Biochemist: What is the target, and where is the site?

Structural biologist: It is the CTO1 family protein C17G9.12c from Schizosaccharomyces pombe. The modelled site spans helices and nearby loops.

Biochemist: The target sequence is: MLYIVDFDETITTYDTIHLLAEAVNKPEEWSVISDKYWQEYLAWREALPHSTTLTSYLPLLGGSRYLEEASIKRIEKSQYFSGLSEGALDNIVQLITLRAGFVEFINALVPDLRVSKTIFHVLSVNWSARVIEQTLLHHTDLTADLLCVHANDFDFDTSTNTTNGRILARNASSLLMNSTDKVREFRRIVQTDAVSSPLNVVYIGDSPTDFGCLQISPISILMRSNQKYYDILSRFEDVQLVDISEFPVQKAVPGKKIIYTCSDWCAIQKAFLA

Our starting binder, a nanobody numbered sequentially along its chain, is: EVQLVESGGGLVQPGGSLRLSCAASGFTVSSNYMSWVRQAPGKGLEWIGRIYTSGSTSYNPSLKSLVTISRDNSKNTLYLQMNSLRAEDTATYYCARSQWYRMGSDYWGQGTTVTVSS

Modelled complex:
């Protein structure tokens, strides 16, 4: 089994990017940056046309690129994230809580990960691949050789051994900002690992940035972090939502993509590892 | 599960005051950036203000003299105090948990309706 898994609100209980901003502890500077993004986001969201299918909705989500790029450029221009030490980033790990059943699930996979029967990737729009890696290494039996994180990361100034204010792609061809970027990197991961092994592919995510990967993955799981996202998917004519307890569905509705749903990792473990 | 439930809307006379509440569950209000947003009938969304994890606030300049955002951490509840209400303040009022620096991190309540009419 090839697992490709989102981080924030899929592995974690809550979004963790705000913890990165708080580690800098300059709330007035951060408010200027975040208020500008909010204004752009509201304008973009107000202009979204109605969609009745996931297939027609995904290009609309891709239209967010300009505002996501503007946000990162604004952050870099301000130098907001300049001067963080590795220790400051590692301290954030202590503030992160994992969703119920994840530690048990991943620790049950470790024997198969070591012999390459299973492969585990994280695919995230998060800004710190380091925090993702340290969180997983700290809380689980994963070792660095068993984990591959595809996300953004802070660049370091080697002369000061602190962050230089830049956000760069890590284990990805370019920045990961939206659903289209995640689909690009999902395809790269599958092409590399599927060529090397006949593994079946599972994508697990929680939010609109995952919807493209949920559409194209052979096995797709929505972690129910937010009822709004479930409701959005449930209205699409080309989507069939099915509780993970019914995995595998023997009778799919023609023309519909099956997306399994769950609220925790205990349900995934019962479905896949029982 | 994350849930935001707004309350305290209703009919109020011009010049009156109203306090809206937003009860949160599934996360800690004081550990997140929280916002109030409104939508007047037939109009777009309008940001009212935000409270940061520090307790500092930021407001829409056009509303700054009319509104106050606060929270009660023991009740995990966000408040919007509105004063000197006018007919143009008639809207549906939403509270939101928002990280406002990337898509897919926001959550909105169902809203509460305020009608300002004599």
């Amino acid at each position: 089994m090839l697992y490709i898994v989102d981080f924030d609100e899929t592995i974690t209980t809550y979004d963790t990017i705000h913890l990165l901003a708080e580690a800098v502890n300059k709330p007035e500077e951060w408010s200027v940056i975040s208020d500008k993004y909010w204004q752009e986001y509201l304008a973009w969201r107000e202009a979204l046309p109605h969609s009745t299918t996931l297939t027609s909705y995904l290009p609309l989500l891709g239209g967010s690129r300009y505002l996501e790029e503007a946000s990162i450029k604004r952050i870099e221009k301000s130098q907001y994230f300049s001067g963080l030490s590795e220790g400051a980033l590692d301290n954030i790990v202590q503030l992160i809580t994992l969703r119920a059943g994840f530690v048990e699930f991943i620790n049950a996979l470790v024997p198969d990960l070591r012999v390459s029967k299973t492969i585990f990737h994280v695919l995230s729009v998060n800004w710190s691949a380091r925090v993702i890696e340290q969180t997983l290494l700290h809380h689980t039996d994963l070792t660095a050789d068993l984990l591959c994180v595809h996300a953004n990361d802070f660049d370091f100034d080697t002369s000061t051994n602190t962050t230089n204010g830049r956000i760069l792609a890590r284990n990805a061809s370019s920045l990961l900002m939206n659903s289209t970027d995640k689909v690009r990197e999902f395809r790269r991961i599958v092409q590399t690992d599927a060529v090397s092994s006949p593994l079946n592919v599972v994508y697990i995510g929680d939010s609109p940035t995952d919807f493209g990967c949920l559409q194209i993955s052979p096995i797709s799981i929505l972690m129910r972090s937010n009822q709004k996202y479930y409701d959005i998917l449930s209205r699409f004519e080309d989507v069939q939502l099915v509780d993970i307890s019914e995995f595998p569905v023997q009778k799919a509705v023609p023309g519909k993509k099956i997306i399994y749903t769950c609220s925790d990792w205990c349900a995934i473990q019962k479905a896949f590892l029982a | 599960e994350v849930q935001l439930v707004e309350s305290g809307g209703g009919l109020v006379q011009p010049g009156g005051s109203l306090r809206l509440s937003c009860a949160a569950s599934g996360f800690t209000v004081s550990s997140n950036y929280m916002s109030w947003v409104r939508q007047a009938p037939g109009k777009g969304l309008e940001w009212i203000g935000r409270i940061y994890t520090s307790g500092s606030t930021s407001y829409n300049p056009s509303l700054k003299s009319l509104v106050t955002i606060s929270r009660d951490n023991s009740k995990n509840t966000l408040y919007l105090q509105m004063n000197s209400l006018r007919a143009e303040d008639t809207a549906t009022y939403y509270c939101a948990r928002s990280q406002w620096y990337r898509m897919g991190s926001d959550y909105w309540g169902q809203g509460t309706t305020v009608t300002v009419s004599s």

Structural biologist: Every structure and binding effect here is a computed estimate, not a measurement.

Biochemist: Round one changes the binder's N to H at position 32 in CDR1, plus Q to H at position 99 and M to T at position 103 in CDR3. What is the expected outcome?

Structural biologist: Probably unchanged, equally poor binding. Neither design is placed reliably on the target, so there are no contacts to compare. We keep the start.

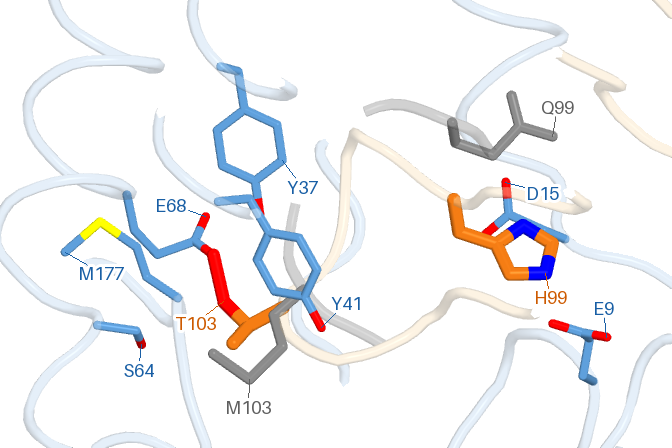
Binder M to T at position 103 and Q to H at position 99, old side chains gray and new orange, with target residues including D15, Y37 and E68 in blue. These views use one predicted model apiece and draw its polar contacts as dashes; some don't hold up in repeat predictions, and the text doesn't count them.

Biochemist: Describe the affinity change from Q to M at position 99 with M to T at position 103.

Structural biologist: Predicted affinity rises sharply, making this the best design so far. A credible pose appears, with binder M99 against target D15. The small, hydroxyl-bearing T103 rests on target W44 and S64 and hydrogen-bonds to S64 and E68. Round one also contains T103, so threonine there is no guarantee.

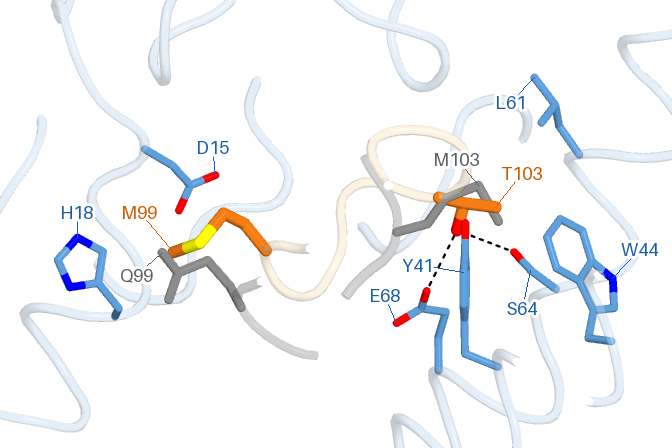
Binder M to T at position 103 and Q to M at position 99, with target D15, W44, S64 and E68.

Biochemist: Should I prioritize S to R at position 56, M to Q at position 99 and S to K at position 105?

Structural biologist: No particular reason; predicted binding is about the same, so none carries forward. In CDR2, S56 only grazes target P27, whereas R56 lies against it and forms a salt bridge with E28. Binder Q99 trades target D15 for W38 and Y41. In CDR3, K105 replaces a backbone hydrogen bond to target Y229 with salt bridges to E9 and D206. Meanwhile, binder R102 loses target E9 and binder T103 loses target S64, perhaps cancelling the gains.

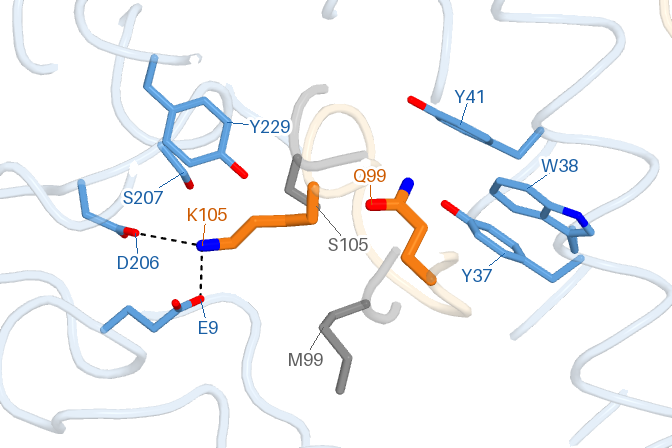
Binder S to K at position 105 and M to Q at position 99, with target E9, W38, Y41 and D206.

Biochemist: Is binding impaired by just M to Q at position 99 and S to K at position 105?

Structural biologist: Yes, severely in the prediction, so we drop the pair. No dependable pose remains to replace the contacts with target D15 and Y229. Only R56 separates this from round three, so it supports that combination, plausibly through target E28.

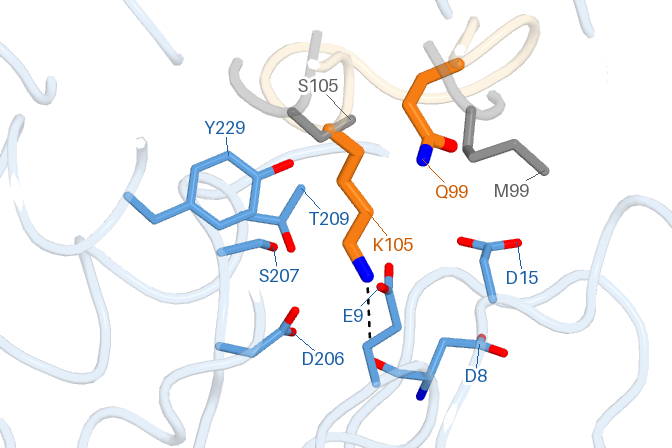
Binder S to K at position 105 and M to Q at position 99, with target E9, D15 and Y229.

Biochemist: I'm thinking about S to R at position 54 with M to Q at position 99. Worth it?

Structural biologist: Not for binding; little change is expected, and we keep neither. In CDR2, S54 skims target P27, while the longer R54 reaches E22 and hydrogen-bonds to N25. Binder Q99 gives up target D15 and only brushes Y37 and W38, so gain and loss may balance.

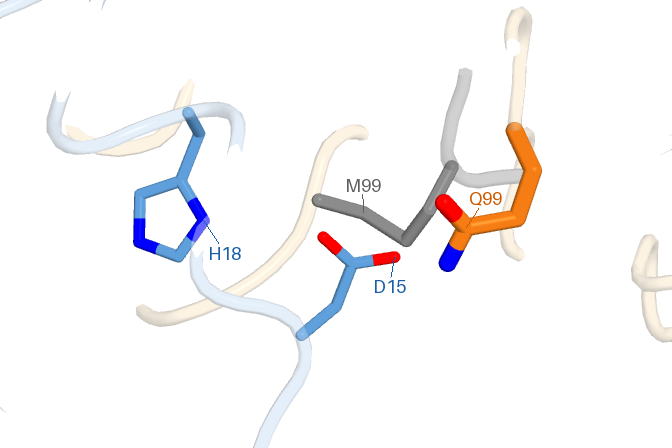
Binder M to Q at position 99, with target D15 and H18.

Biochemist: Will S to D at position 98, W to V at position 100 and S to K at position 105 let the binder engage more strongly?

Structural biologist: No, far less strongly by prediction, so we discard them. Beforehand, these CDR3 positions contact target W38, Y37 and Y229 respectively; afterwards the pose is uncertain. No single substitution can take the blame.

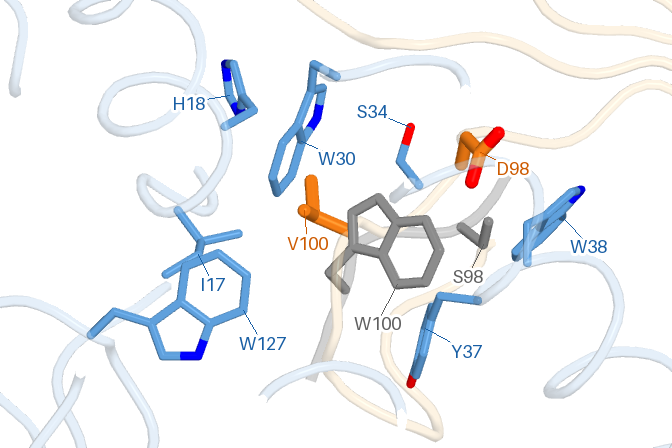
Binder W to V at position 100 and S to D at position 98, with target I17, Y37 and W38.

Biochemist: What do you expect from Y to W at position 101 and R to Y at position 102, both in CDR3?

Structural biologist: Probably diminished binding, so round two remains the best design so far. Like the tyrosine, W101 sits against target I17, V125 and W127, and it adds a hydrogen bond to D15. But binder R102 forms salt bridges with target E9, D15 and D206, while neutral Y102 manages only a hydrogen bond to E9. Losing that charge pairing may contribute, though this round doesn't isolate it.

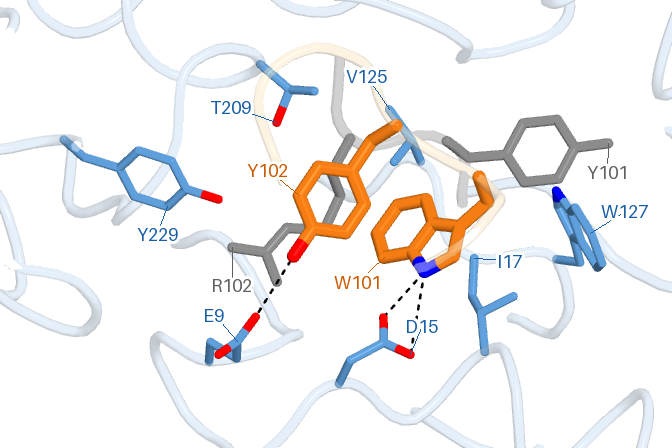
Binder Y to W at position 101 and R to Y at position 102, with target E9, D15, I17 and W127.

Biochemist: How does affinity respond to S to R at position 56, M to Q at position 99, W to I at position 100 and Y to W at position 101?

Structural biologist: Predicted affinity rises greatly, and all four carry forward. Binder R56 adds a salt bridge to target E28 and a hydrogen bond to S31. Binder Q99 leaves target D15 to hydrogen-bond with H18. Where binder W100 leans on target Y37, I100 also touches W38 and Y41, and its backbone bonds to Y37. The broader W101 retains target I17 and W127 while reaching W30, S34, Y37 and S71. A closer fit to this aromatic surface seems likely, but the credit belongs to the set.

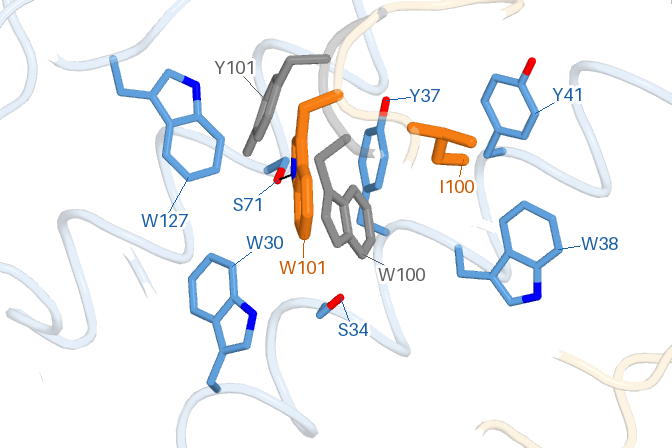
Binder Y to W at position 101 and W to I at position 100, with target W30, Y37, W38, Y41 and W127.

Biochemist: Do S to K at position 54 and R to H at position 102 deserve priority?

Structural biologist: Not especially; modelled binding holds steady, so we stay with round eight. Binder S54 has no lasting contact, and K54 merely grazes target N25. Binder H102 rests on target T209, giving up arginine's salt bridges. Those look dispensable here, although new contacts, such as binder W101 bonding to target D15, may compensate.

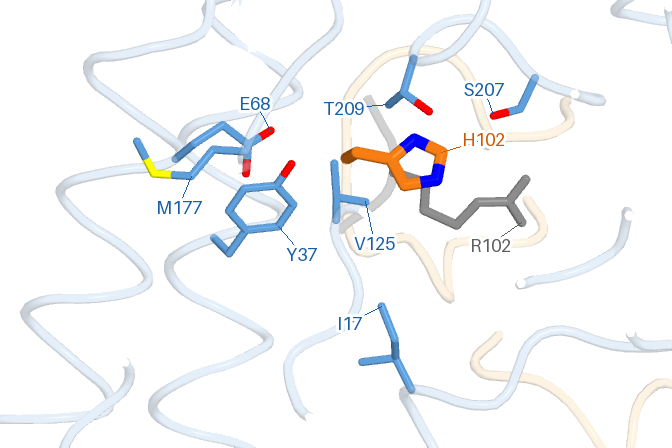
Binder R to H at position 102, with target I17, V125, S207 and T209.

Biochemist: Is binding impaired by S to D at position 98, I to V at position 100 and W to A at position 101?

Structural biologist: No, it is predicted to improve slightly, making this the best design so far. Binder D98 keeps serine's contact with target W38. Binder V100 shifts from the target's aromatic rings to I17, and A101 retains only I17 and W127. Binder Y33 gains a hydrogen bond to target E22, while binder Q99 switches from target H18 to Y37. Smaller side chains may let the loop resettle. D98 and V100 also appear in round six, so their surroundings seem to matter.

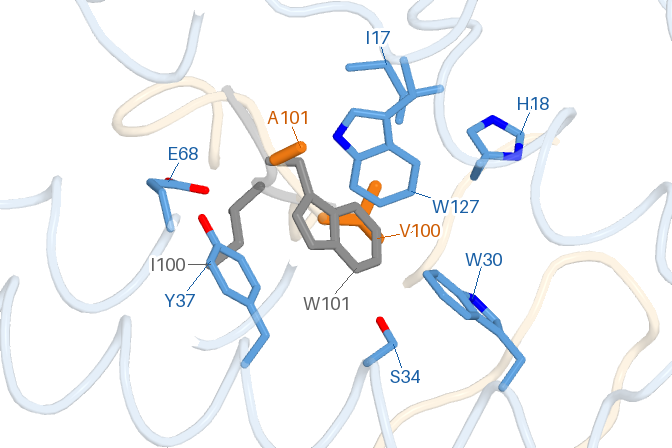
Binder W to A at position 101 and I to V at position 100, with target I17, Y37 and W127.

Biochemist: Are Y to F at position 52 and V to H at position 100 worth making?

Structural biologist: Probably not; binding is predicted to fall steeply, with no reliable pose, so we keep neither. In CDR2, Y52 lies against target W30 and S31 and hydrogen-bonds to D35; phenylalanine lacks the hydroxyl for that bond. Histidine is larger and more polar than valine and may fit poorly beside target I17. Either or both could be responsible.

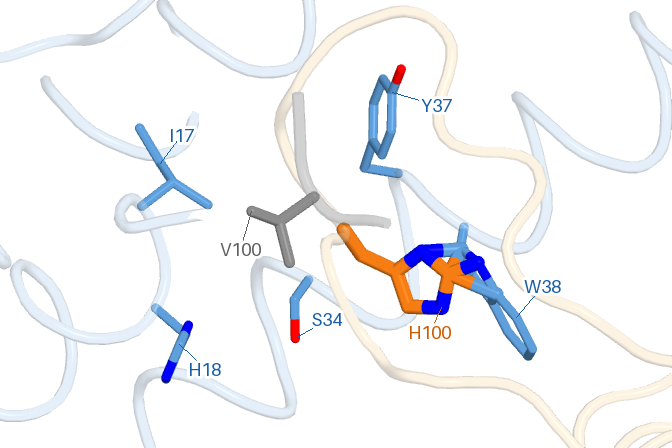
Binder V to H at position 100, with target I17, H18 and Y37.

Biochemist: Will S to K at position 54, R to F at position 102 and S to K at position 105 make it engage more strongly?

Structural biologist: No, about as strongly in the prediction, so none is retained. Binder position 54 still finds no steady partner. F102 exchanges the salt bridges for largely hydrophobic contact with target I17, V125 and W127. Binder K105 keeps the backbone bond to target Y229 and pairs with D15, perhaps taking over part of arginine's role.

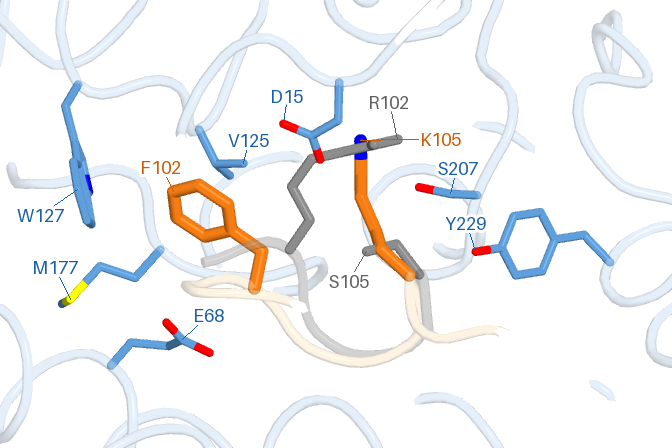
Binder R to F at position 102 and S to K at position 105, with target D15, V125, W127 and Y229.

Biochemist: What is the expected outcome of Y to T at position 33?

Structural biologist: Probably much weaker binding, so the tyrosine stays. This CDR1 residue rests against target H18 and hydrogen-bonds to E22 and W30. With threonine as the only substitution, the pose becomes unreliable. It has a hydroxyl too, but presumably lacks the ring's surface and reach.

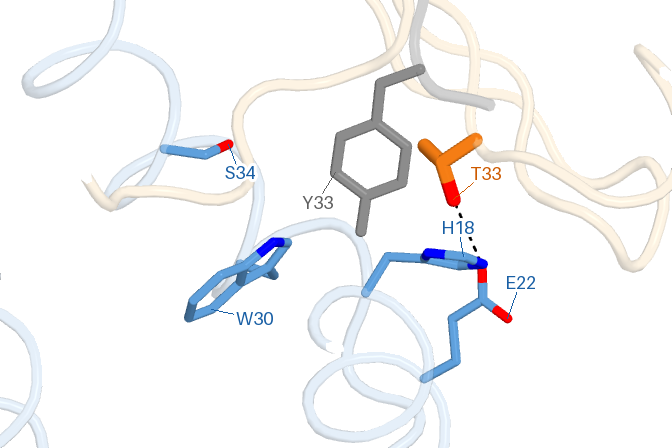
Binder Y to T at position 33, with target H18, E22, W30 and S34.

Biochemist: Describe the effect of S to K at position 54, R to H at position 102 and S to K at position 105.

Structural biologist: Predicted affinity holds about steady, and these are not adopted. Binder K54 just brushes target N25. H102 loses the salt bridges but touches target V125, and its backbone bonds to Y37 and E68. Binder K105 loses the backbone bond to target Y229 yet again pairs with D15, suggesting another even trade.

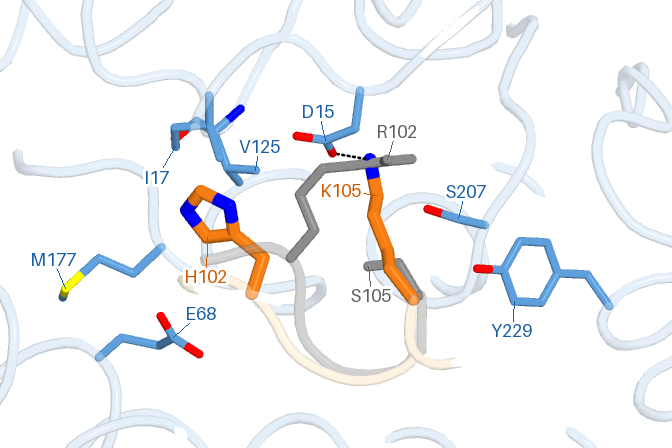
Binder R to H at position 102 and S to K at position 105, with target D15, E68, V125 and S207.

Biochemist: Which design is best overall?

Structural biologist: Round ten's, with a confidently modelled interface and far better predicted binding than the start. It carries R56, D98, V100, A101 and T103, with position 99 back to Q.

Its sequence is: EVQLVESGGGLVQPGGSLRLSCAASGFTVSSNYMSWVRQAPGKGLEWIGRIYTSGRTSYNPSLKSLVTISRDNSKNTLYLQMNSLRAEDTATYYCARDQVARTGSDYWGQGTTVTVSS

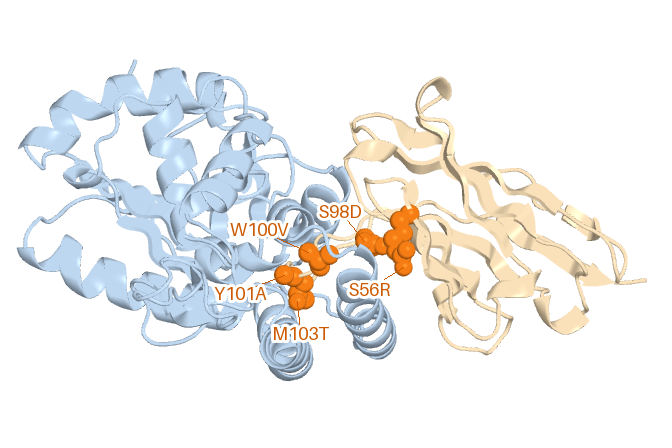
The final complex, target pale blue and binder pale orange, with side chains that differ from the start as orange spheres.

Biochemist: So what does this target want from a binder?

Structural biologist: The predictions favor tyrosine at binder position 33, facing target H18, E22 and W30, and arginine at 56, near target P27 and E28, although its salt bridge is absent from the final model. Those have the most direct support. Grouped substitutions also favor binder Y52 bonding to target D35, compact nonpolar residues at 100 and 101 against target I17, and threonine at 103 bonding to target S64 and E68. The binder's framework W47 and W108 cover target W38 and L42, while binder R50 and D106 pair with target D35 and R45, though no round varies these.

Binder R102 complements the target's acidic E9, D15 and D206, but histidine or phenylalanine is tolerated in some combinations. Positive charge at 54 or 105 brings no evident gain. The predictions argue against threonine at 33 and against combining F52 with H100, W101 with Y102, or Q99 with K105 when R56 is absent. Judge CDR3 substitutions together, because the same residues can fare very differently with different neighbours.